Mutating a helical minibinder against an actinomycete I36 family protein

The starting design is a 91-residue minibinder that rests its third and fourth helices against a peptidase inhibitor family I36 protein from Actinomycetes. Structures and outcomes here are all computed, so every verdict comes from a model and none from an experiment.

Target: MKIKELLALGAALAAGFGVVASTTADAGSNLCDPNRVCIYTDHSFSGLLGTRGPGGGLRNVSDHSNDKMSSWENKTRQSAAWYHSANGTGTCRNMRPGTELRWVEDEHNDRLTSWRTNRGC

Starting binder: SELEKLVKVLEKYKKKVRKNPLKSFEKIVKNAKKYIKEANPKDAKILKKHLKILENAVEPIKEHPEDVDPDDQEEFVKILVRSLEQAIAAQ

The two are predicted to dock like this:
Amino acid sequence: MKIKELLALGAALAAGFGVVASTTADAGSNLCDPNRVCIYTDHSFSGLLGTRGPGGGLRNVSDHSNDKMSSWENKTRQSAAWYHSANGTGTCRNMRPGTELRWVEDEHNDRLTSWRTNRGC
Amino acid sequence: SELEKLVKVLEKYKKKVRKNPLKSFEKIVKNAKKYIKEANPKDAKILKKHLKILENAVEPIKEHPEDVDPDDQEEFVKILVRSLEQAIAAQ
């Protein structure tokens, strides 16, 4: 039985349960698989740039993809990080286990140059 | 539909992206461009979105081939298949 069917209780339900992660397939931007880190060109997990499993070392993005990340998801149990400059340099931003960021904020938007999935900052 | 045709191509190359990712993704891109020309306007828009995502897969392979991980390439394809299947289901 779907969660949204369990929420078929009058008006308060829509407000309190309007943000529900479906346990079945849905047409959303949240396509990152379990135990993956995913980075995206646009806010709210749109425009997949890359996906990596946990434990990966530093990796520079391509010149095409450089400075294009706006959102990310870390569906692993391991810390990950991304950097404003190549080779793990410059400003470092954490991607904590089990967290996501729909918008990296204006100050950091479109600045990803390198990232890793084996540790945080 | 042309969306379904691209799913079939992605499935055909899913394992092949592990051993020869550049060639495999380039073949997928070639087919996506073909299907865009054949599709109705609604499907063509969806296909163009996925073509941009496919280009994100190709460029890192060209520029940093030493960093290519076979599992990551196969997973990229799996995510793309799921994205297209959701678009088909929403029609």
């Amino acid at each position: 039985m779907k969660i949204k069917e369990l929420l078929a209780l009058g008006a308060a339900l829509a407000a309190g349960f309007g943000v529900v992660a479906s346990t079945t397939a849905d047409a959303g931007s949240n396509l990152c698989d379990p135990n993956r880190v995913c980075i995206y060109t646009d806010h709210s997990f749109s425009g997949l740039l890359g996906t990596r499993g946990p434990g990966g070392g530093l990796r520079n993005v391509s010149d095409h993809s450089n400075d294009k990340m706006s959102s990310w998801e870390n569906k692993t149990r391991q810390s990950a990080a991304w950097y404003h400059s190549a080779n793990g340099t410059g400003t470092c931003r954490n991607m904590r286990p089990g967290t996501e960021l729909r918008w990296v904020e204006d100050e950091h938007n479109d600045r990803l140059t390198s990232w890793r999935t084996n540790r945080g900052c | 539909s042309e969306l379904e045709k691209l799913v079939k191509v992605l499935e055909k190359y899913k394992k092949k992206v592990r051993k020869n990712p550049l060639k495999s993704f380039e073949k997928i891109v070639k087919n996506a461009k073909k299907y865009i020309k054949e599709a109705n306007p609604k499907d063509a828009k969806i296909l163009k979105k996925h073509l941009k995502i496919l280009e994100n897969a190709v460029e890192p392979i060209k520029e940093h081939p030493e960093d290519v991980d076979p599992d990551d390439q196969e997973e990229f394809v799996k995510i793309l298949v799921r994205s297209l299947e959701q678009a088909i289901a929403a029609q």

The binder's I53, F76 and I79 gather around target L48. Its third helix runs on toward target S62, D63 and H64, while on the fourth, D72 and R82 form salt bridges with target R36 and D33, respectively. Each variant is built on the current lead, the best design so far, and compared with it.

The first mutation is I53M, at a third-helix isoleucine that lies against target G47 and L48. Predicted binding is much weaker than for the starting design. The model cannot place the variant reliably, perhaps because flexible methionine fits this patch less well than compact isoleucine.

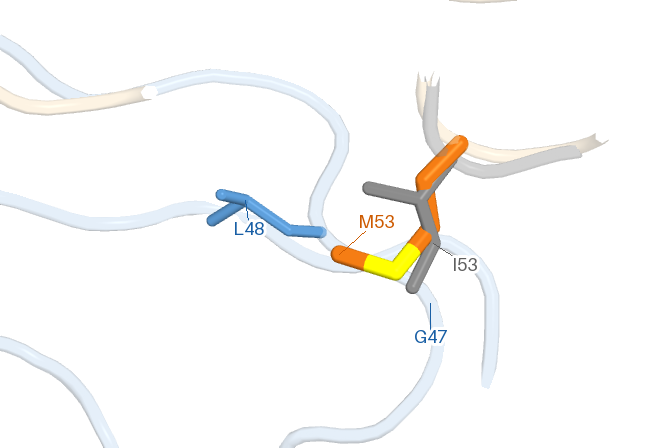
I53M overlaid near target G47 and L48, with the old side chain gray, the new one orange and target residues blue. In every panel, a dashed line is a polar contact in that particular model; the text counts only contacts that most of the models share.

E63H replaces a glutamate that touches target S62 and hydrogen-bonds to the backbone of target D63, despite their like charges. After E63H, predicted affinity is far lower. No dependable complex emerges, so the hydrogen bond may be worth more than relief from repulsion.

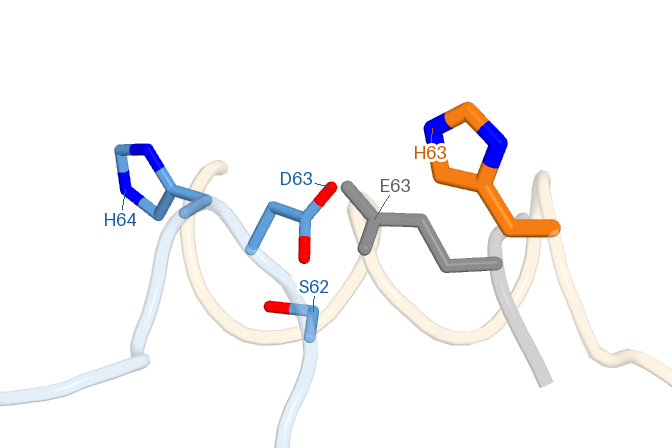
E63H overlaid near target S62, D63 and H64.

Next come E59D, Q73I and Q86I. E59 leans on target H64, Q73 has no lasting contact, and Q86 grazes target A27, G28 and L31. The predicted consequence for complex formation is a large loss. The placement is uncertain, and no single mutation can be blamed.

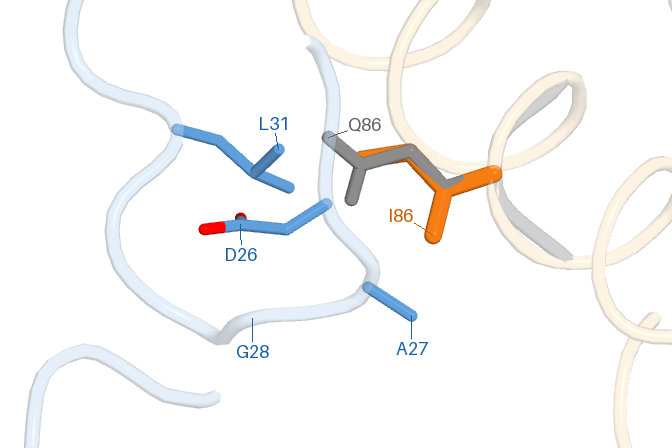
Q86I overlaid near target D26, A27, G28 and L31.

E59T, E63Y and I79M change both of those glutamates and an isoleucine nestled against target L31, L48 and T51. Modelled binding weakens sharply. With no convincing arrangement to inspect, disturbed hydrophobic packing is only one possible cause.

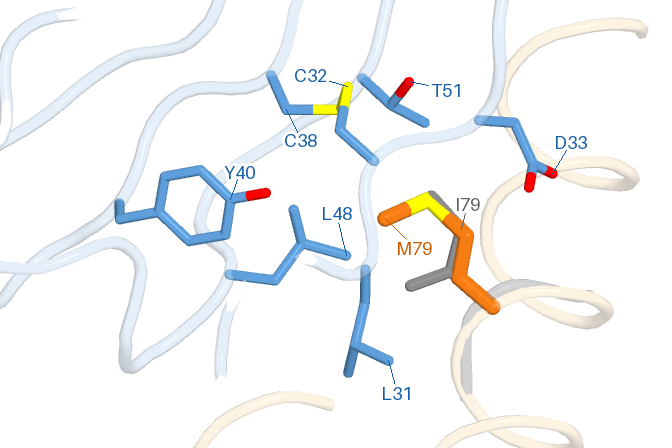
I79M overlaid near target L31, L48 and T51.

D67Y changes an aspartate in the loop between the two helices, where it touches target R59. With this mutation, predicted affinity is far higher. Y67 rests against that arginine and hydrogen-bonds to it through its own backbone, while binder N56 gains a hydrogen bond to target H64. An aromatic ring plausibly gives arginine a broader surface to lie on. This variant becomes the current lead.

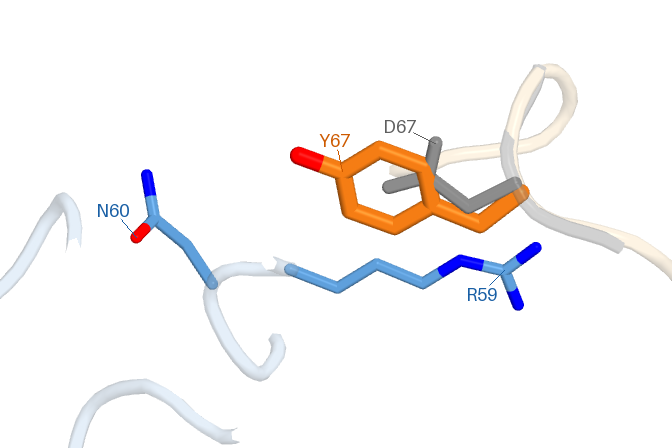
D67Y beside target R59 and N60.

N56H, H64I and Y67R follow. N56 hydrogen-bonds to target H64 and the target L48 backbone, the binder's own H64 touches target S62, and Y67 meets target R59. The computed effect on complex formation is a heavy loss. The model finds no clear docking. Facing arginine with arginine could contribute, but that change is not isolated.

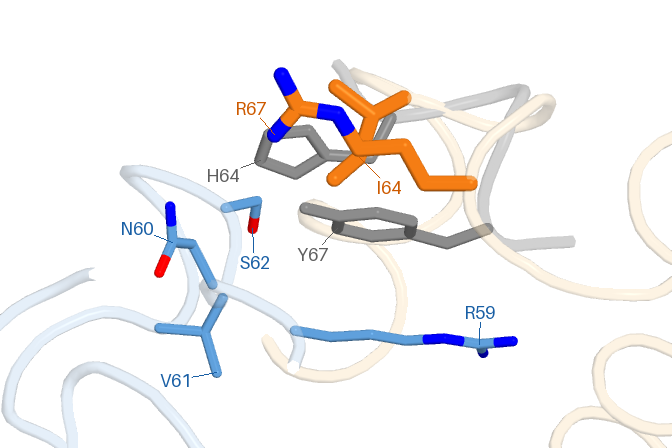
Y67R and H64I overlaid near target R59, N60, V61 and S62.

E75H alters a fourth-helix glutamate touching target R36, T51 and the like-charged D33. Predicted binding weakens relative to the current lead. H75 keeps only target R36, and the binder shifts, gaining contacts around target V61, S62 and H64 while I53 and N56 lose their hold on target L48. That lost grip may explain the drop.

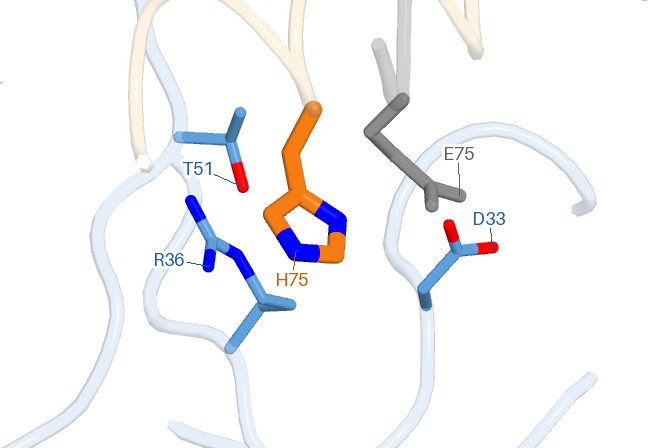
E75H by target D33, R36 and T51, with the earlier binder superimposed.

K49E, I53L and E75K reverse the charge of a lysine skimming target S46, reshape the isoleucine on target G47 and L48, and reverse the charge beside target D33. Afterward, expected affinity is much lower. The complex is too uncertain to show which change matters.

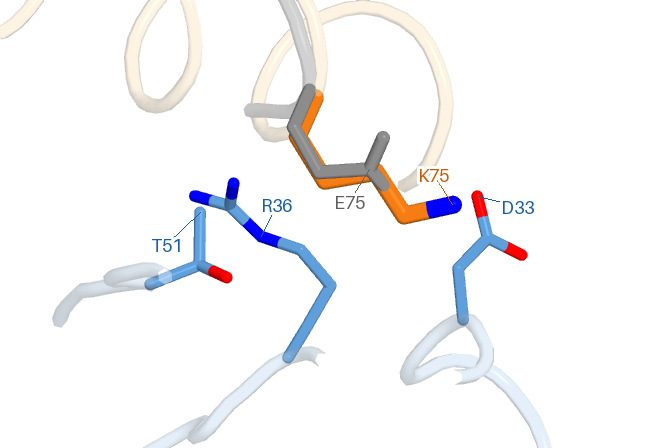
E75K overlaid near target D33, R36 and T51.

N56S, E63L and F76M replace the hydrogen-bonding asparagine and glutamate, plus a phenylalanine lying on target L48 and G50. The result is a large predicted loss in complex formation. No trustworthy placement remains, possibly because polar and hydrophobic anchors go together.

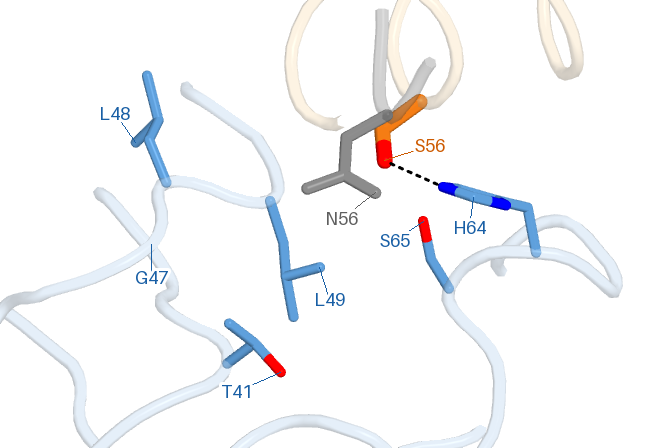
N56S near target L48, L49, H64 and S65.

E59Y, F76D and R82E affect the contacts with target H64, the target L48 patch, and target L31 and D33, respectively. Computed binding is greatly weakened. The model settles on no arrangement. Charging a hydrophobic contact and turning a salt bridge into repulsion are both plausible causes.

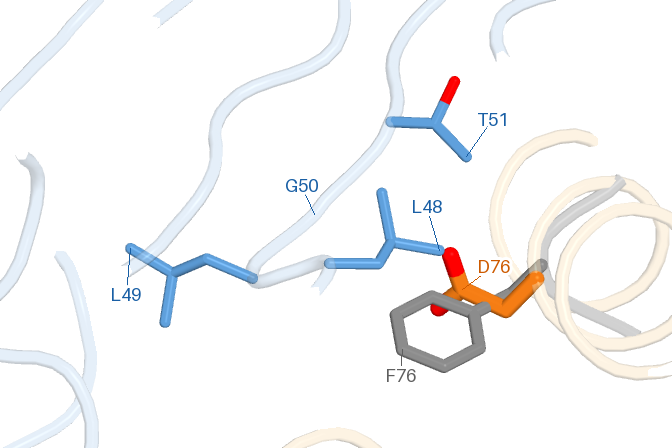
F76D overlaid near target L48, L49, G50 and T51.

E55T, N56V and E63R change a glutamate just brushing target H64, along with the residues bonded to the target L48 and D63 backbones. Predicted affinity ends up far lower. The docking is unreliable, and although valine cannot reproduce asparagine's hydrogen bonds, its share of the loss is unknown.

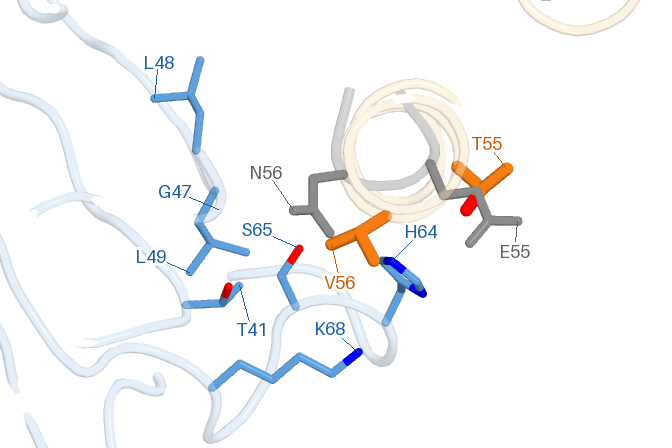
N56V and E55T overlaid near target L48, L49, H64 and K68.

P60E replaces a third-helix proline resting on target S62. It makes essentially no predicted difference to complex formation. E60 hydrogen-bonds to target S62 and S65, and bonds appear elsewhere to target S65 and N60, but binder N56 lets go of target L48 and L49. The gains and losses may cancel, and the current lead stays.

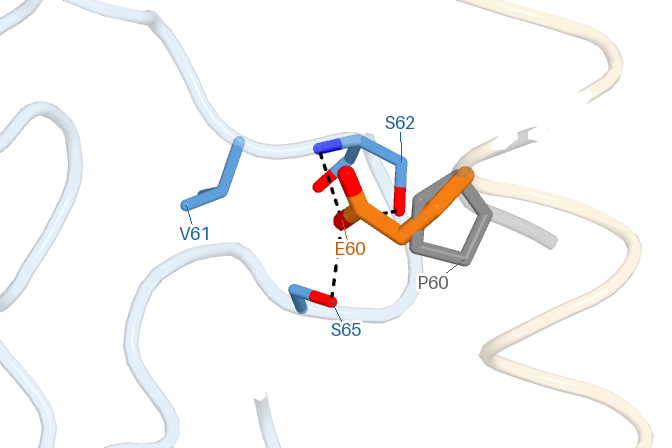
P60E beside target V61, S62 and S65.

I53F puts an aromatic ring at the position touching target G47 and L48. Modelled binding is weaker than the current lead's. F53 reaches only the glycine, suggesting again that isoleucine's shape suits this spot.

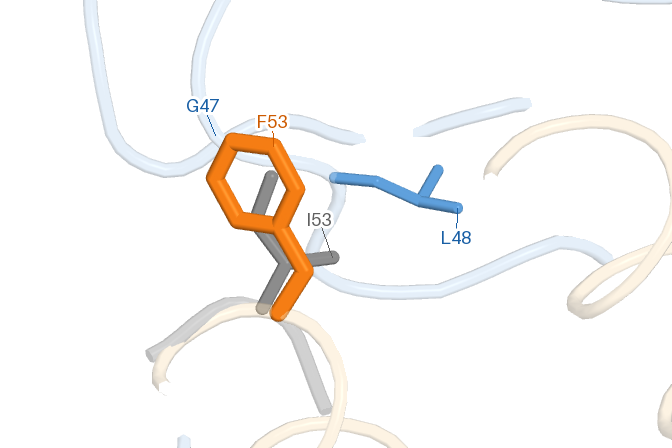
I53F beside target G47 and L48.

N56L swaps out the asparagine linking target L48, L49 and H64. After N56L, predicted affinity is much lower. Leucine merely touches target H64, and binder E63 loses its packing against target D63. Since leucine is similar in size, the missing amide hydrogen bonds are the likely reason.

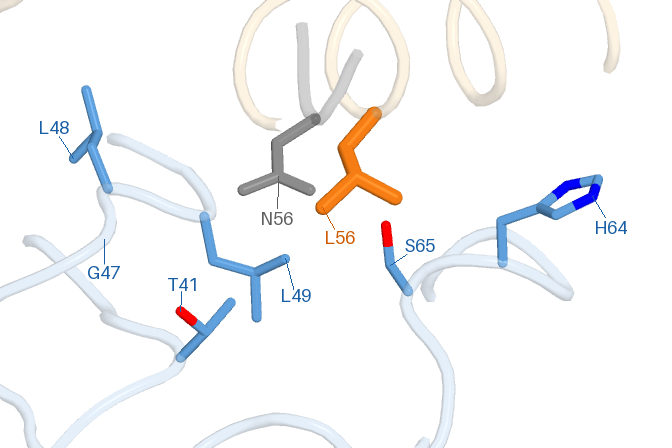
N56L near target L48, L49, H64 and S65.

E26K, V68A and E75H combine two positions lacking steady target contact with the glutamate by target D33, R36 and T51. The predicted consequence for complex formation is a gain. H75 now hydrogen-bonds to target D33 and touches target R36, and I79 reaches target C32, though E63 loses packing on target D63. K26 and A68 remain off the interface. Since E75H alone scored worse, histidine's fit seems to depend on its companions, in a way the contacts do not explain. All three carry forward.

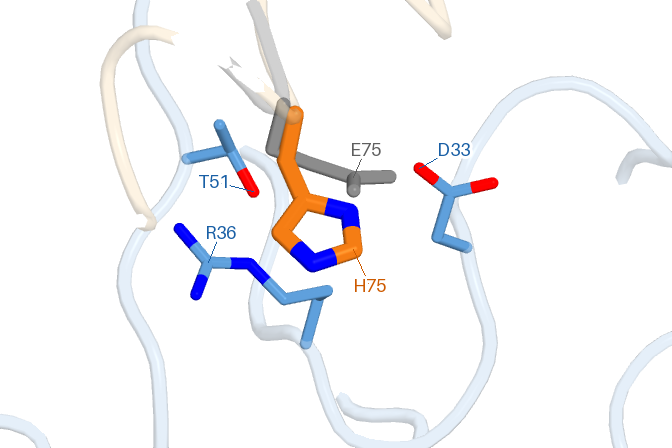
E75H beside target D33, R36 and T51.

Y35N, A57P and P60E likewise join two positions without lasting contacts to the proline on target S62. Predicted binding improves on the current lead. E60 touches target V61 and hydrogen-bonds to both the side chain and backbone of target S62, while binder H64 bonds to the target N60 backbone. This time N56 keeps its contacts. P57 might help by adjusting the helix, but neither it nor N35 engages the target, and neither is tested alone. All three join the lead.

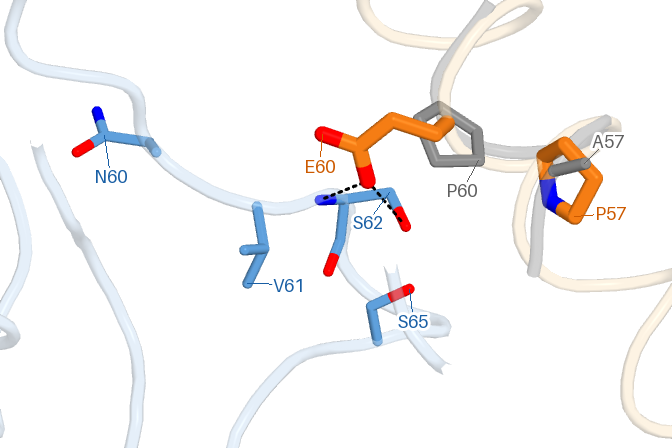
P60E and A57P near target N60, V61, S62 and S65.

Y67P replaces the tyrosine that now lies on target R59 and hydrogen-bonds to the target N60 backbone. Expected affinity falls steeply. P67 makes no steady contact and the binder moves, probably because proline lacks tyrosine's reach and constrains the loop.

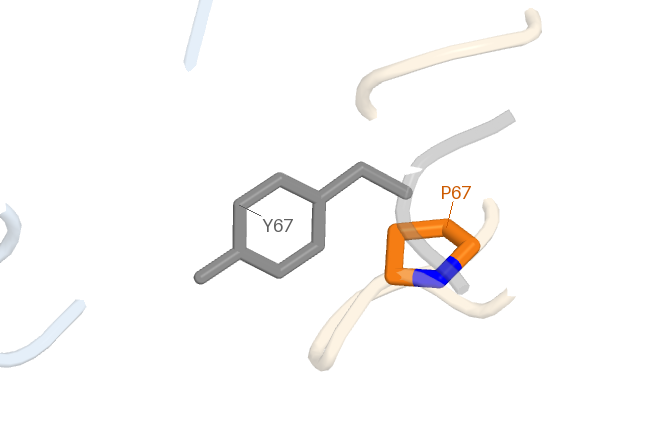
Y67P, with the earlier binder superimposed.

The best design overall carries E26K, Y35N, A57P, P60E, D67Y, V68A and E75H. It is predicted to bind far better than the start, with a confidently modelled interface.

Final binder: SELEKLVKVLEKYKKKVRKNPLKSFKKIVKNAKKNIKEANPKDAKILKKHLKILENPVEEIKEHPEYADPDDQEHFVKILVRSLEQAIAAQ

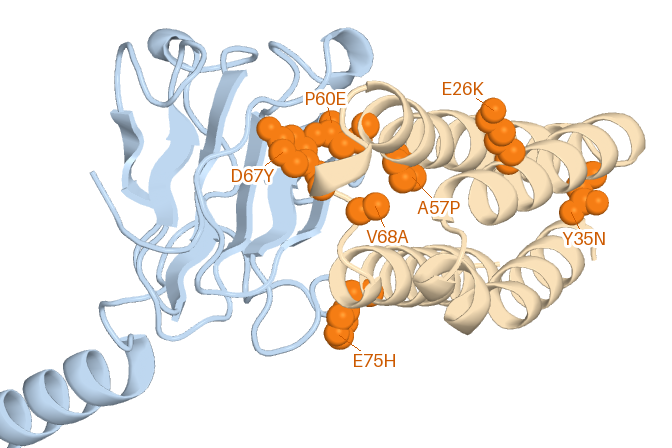
The final complex, with the target pale blue, the binder pale orange and mutated side chains as orange spheres.

The predictions favor a hydrophobic core of binder I53, F76 and I79 around target L48. Isoleucine beats methionine and phenylalanine at 53, while F76 and I79 are changed only in combinations, so their case is less direct. Around that core, the model prefers an amide at 56 for target L48 and H64, a glutamate at 63 for the target D63 backbone, and a tyrosine at 67 against target R59, the clearest single gain.

The best design also keeps acidic D72 by target R36 and R59, and basic R82 by target D33. Glutamate at 60 and histidine at 75 add hydrogen bonds, but come out ahead only alongside other mutations. The predictions argue against a hydrophobic residue at 56, proline at 67, and changes that loosen the hold on target L48.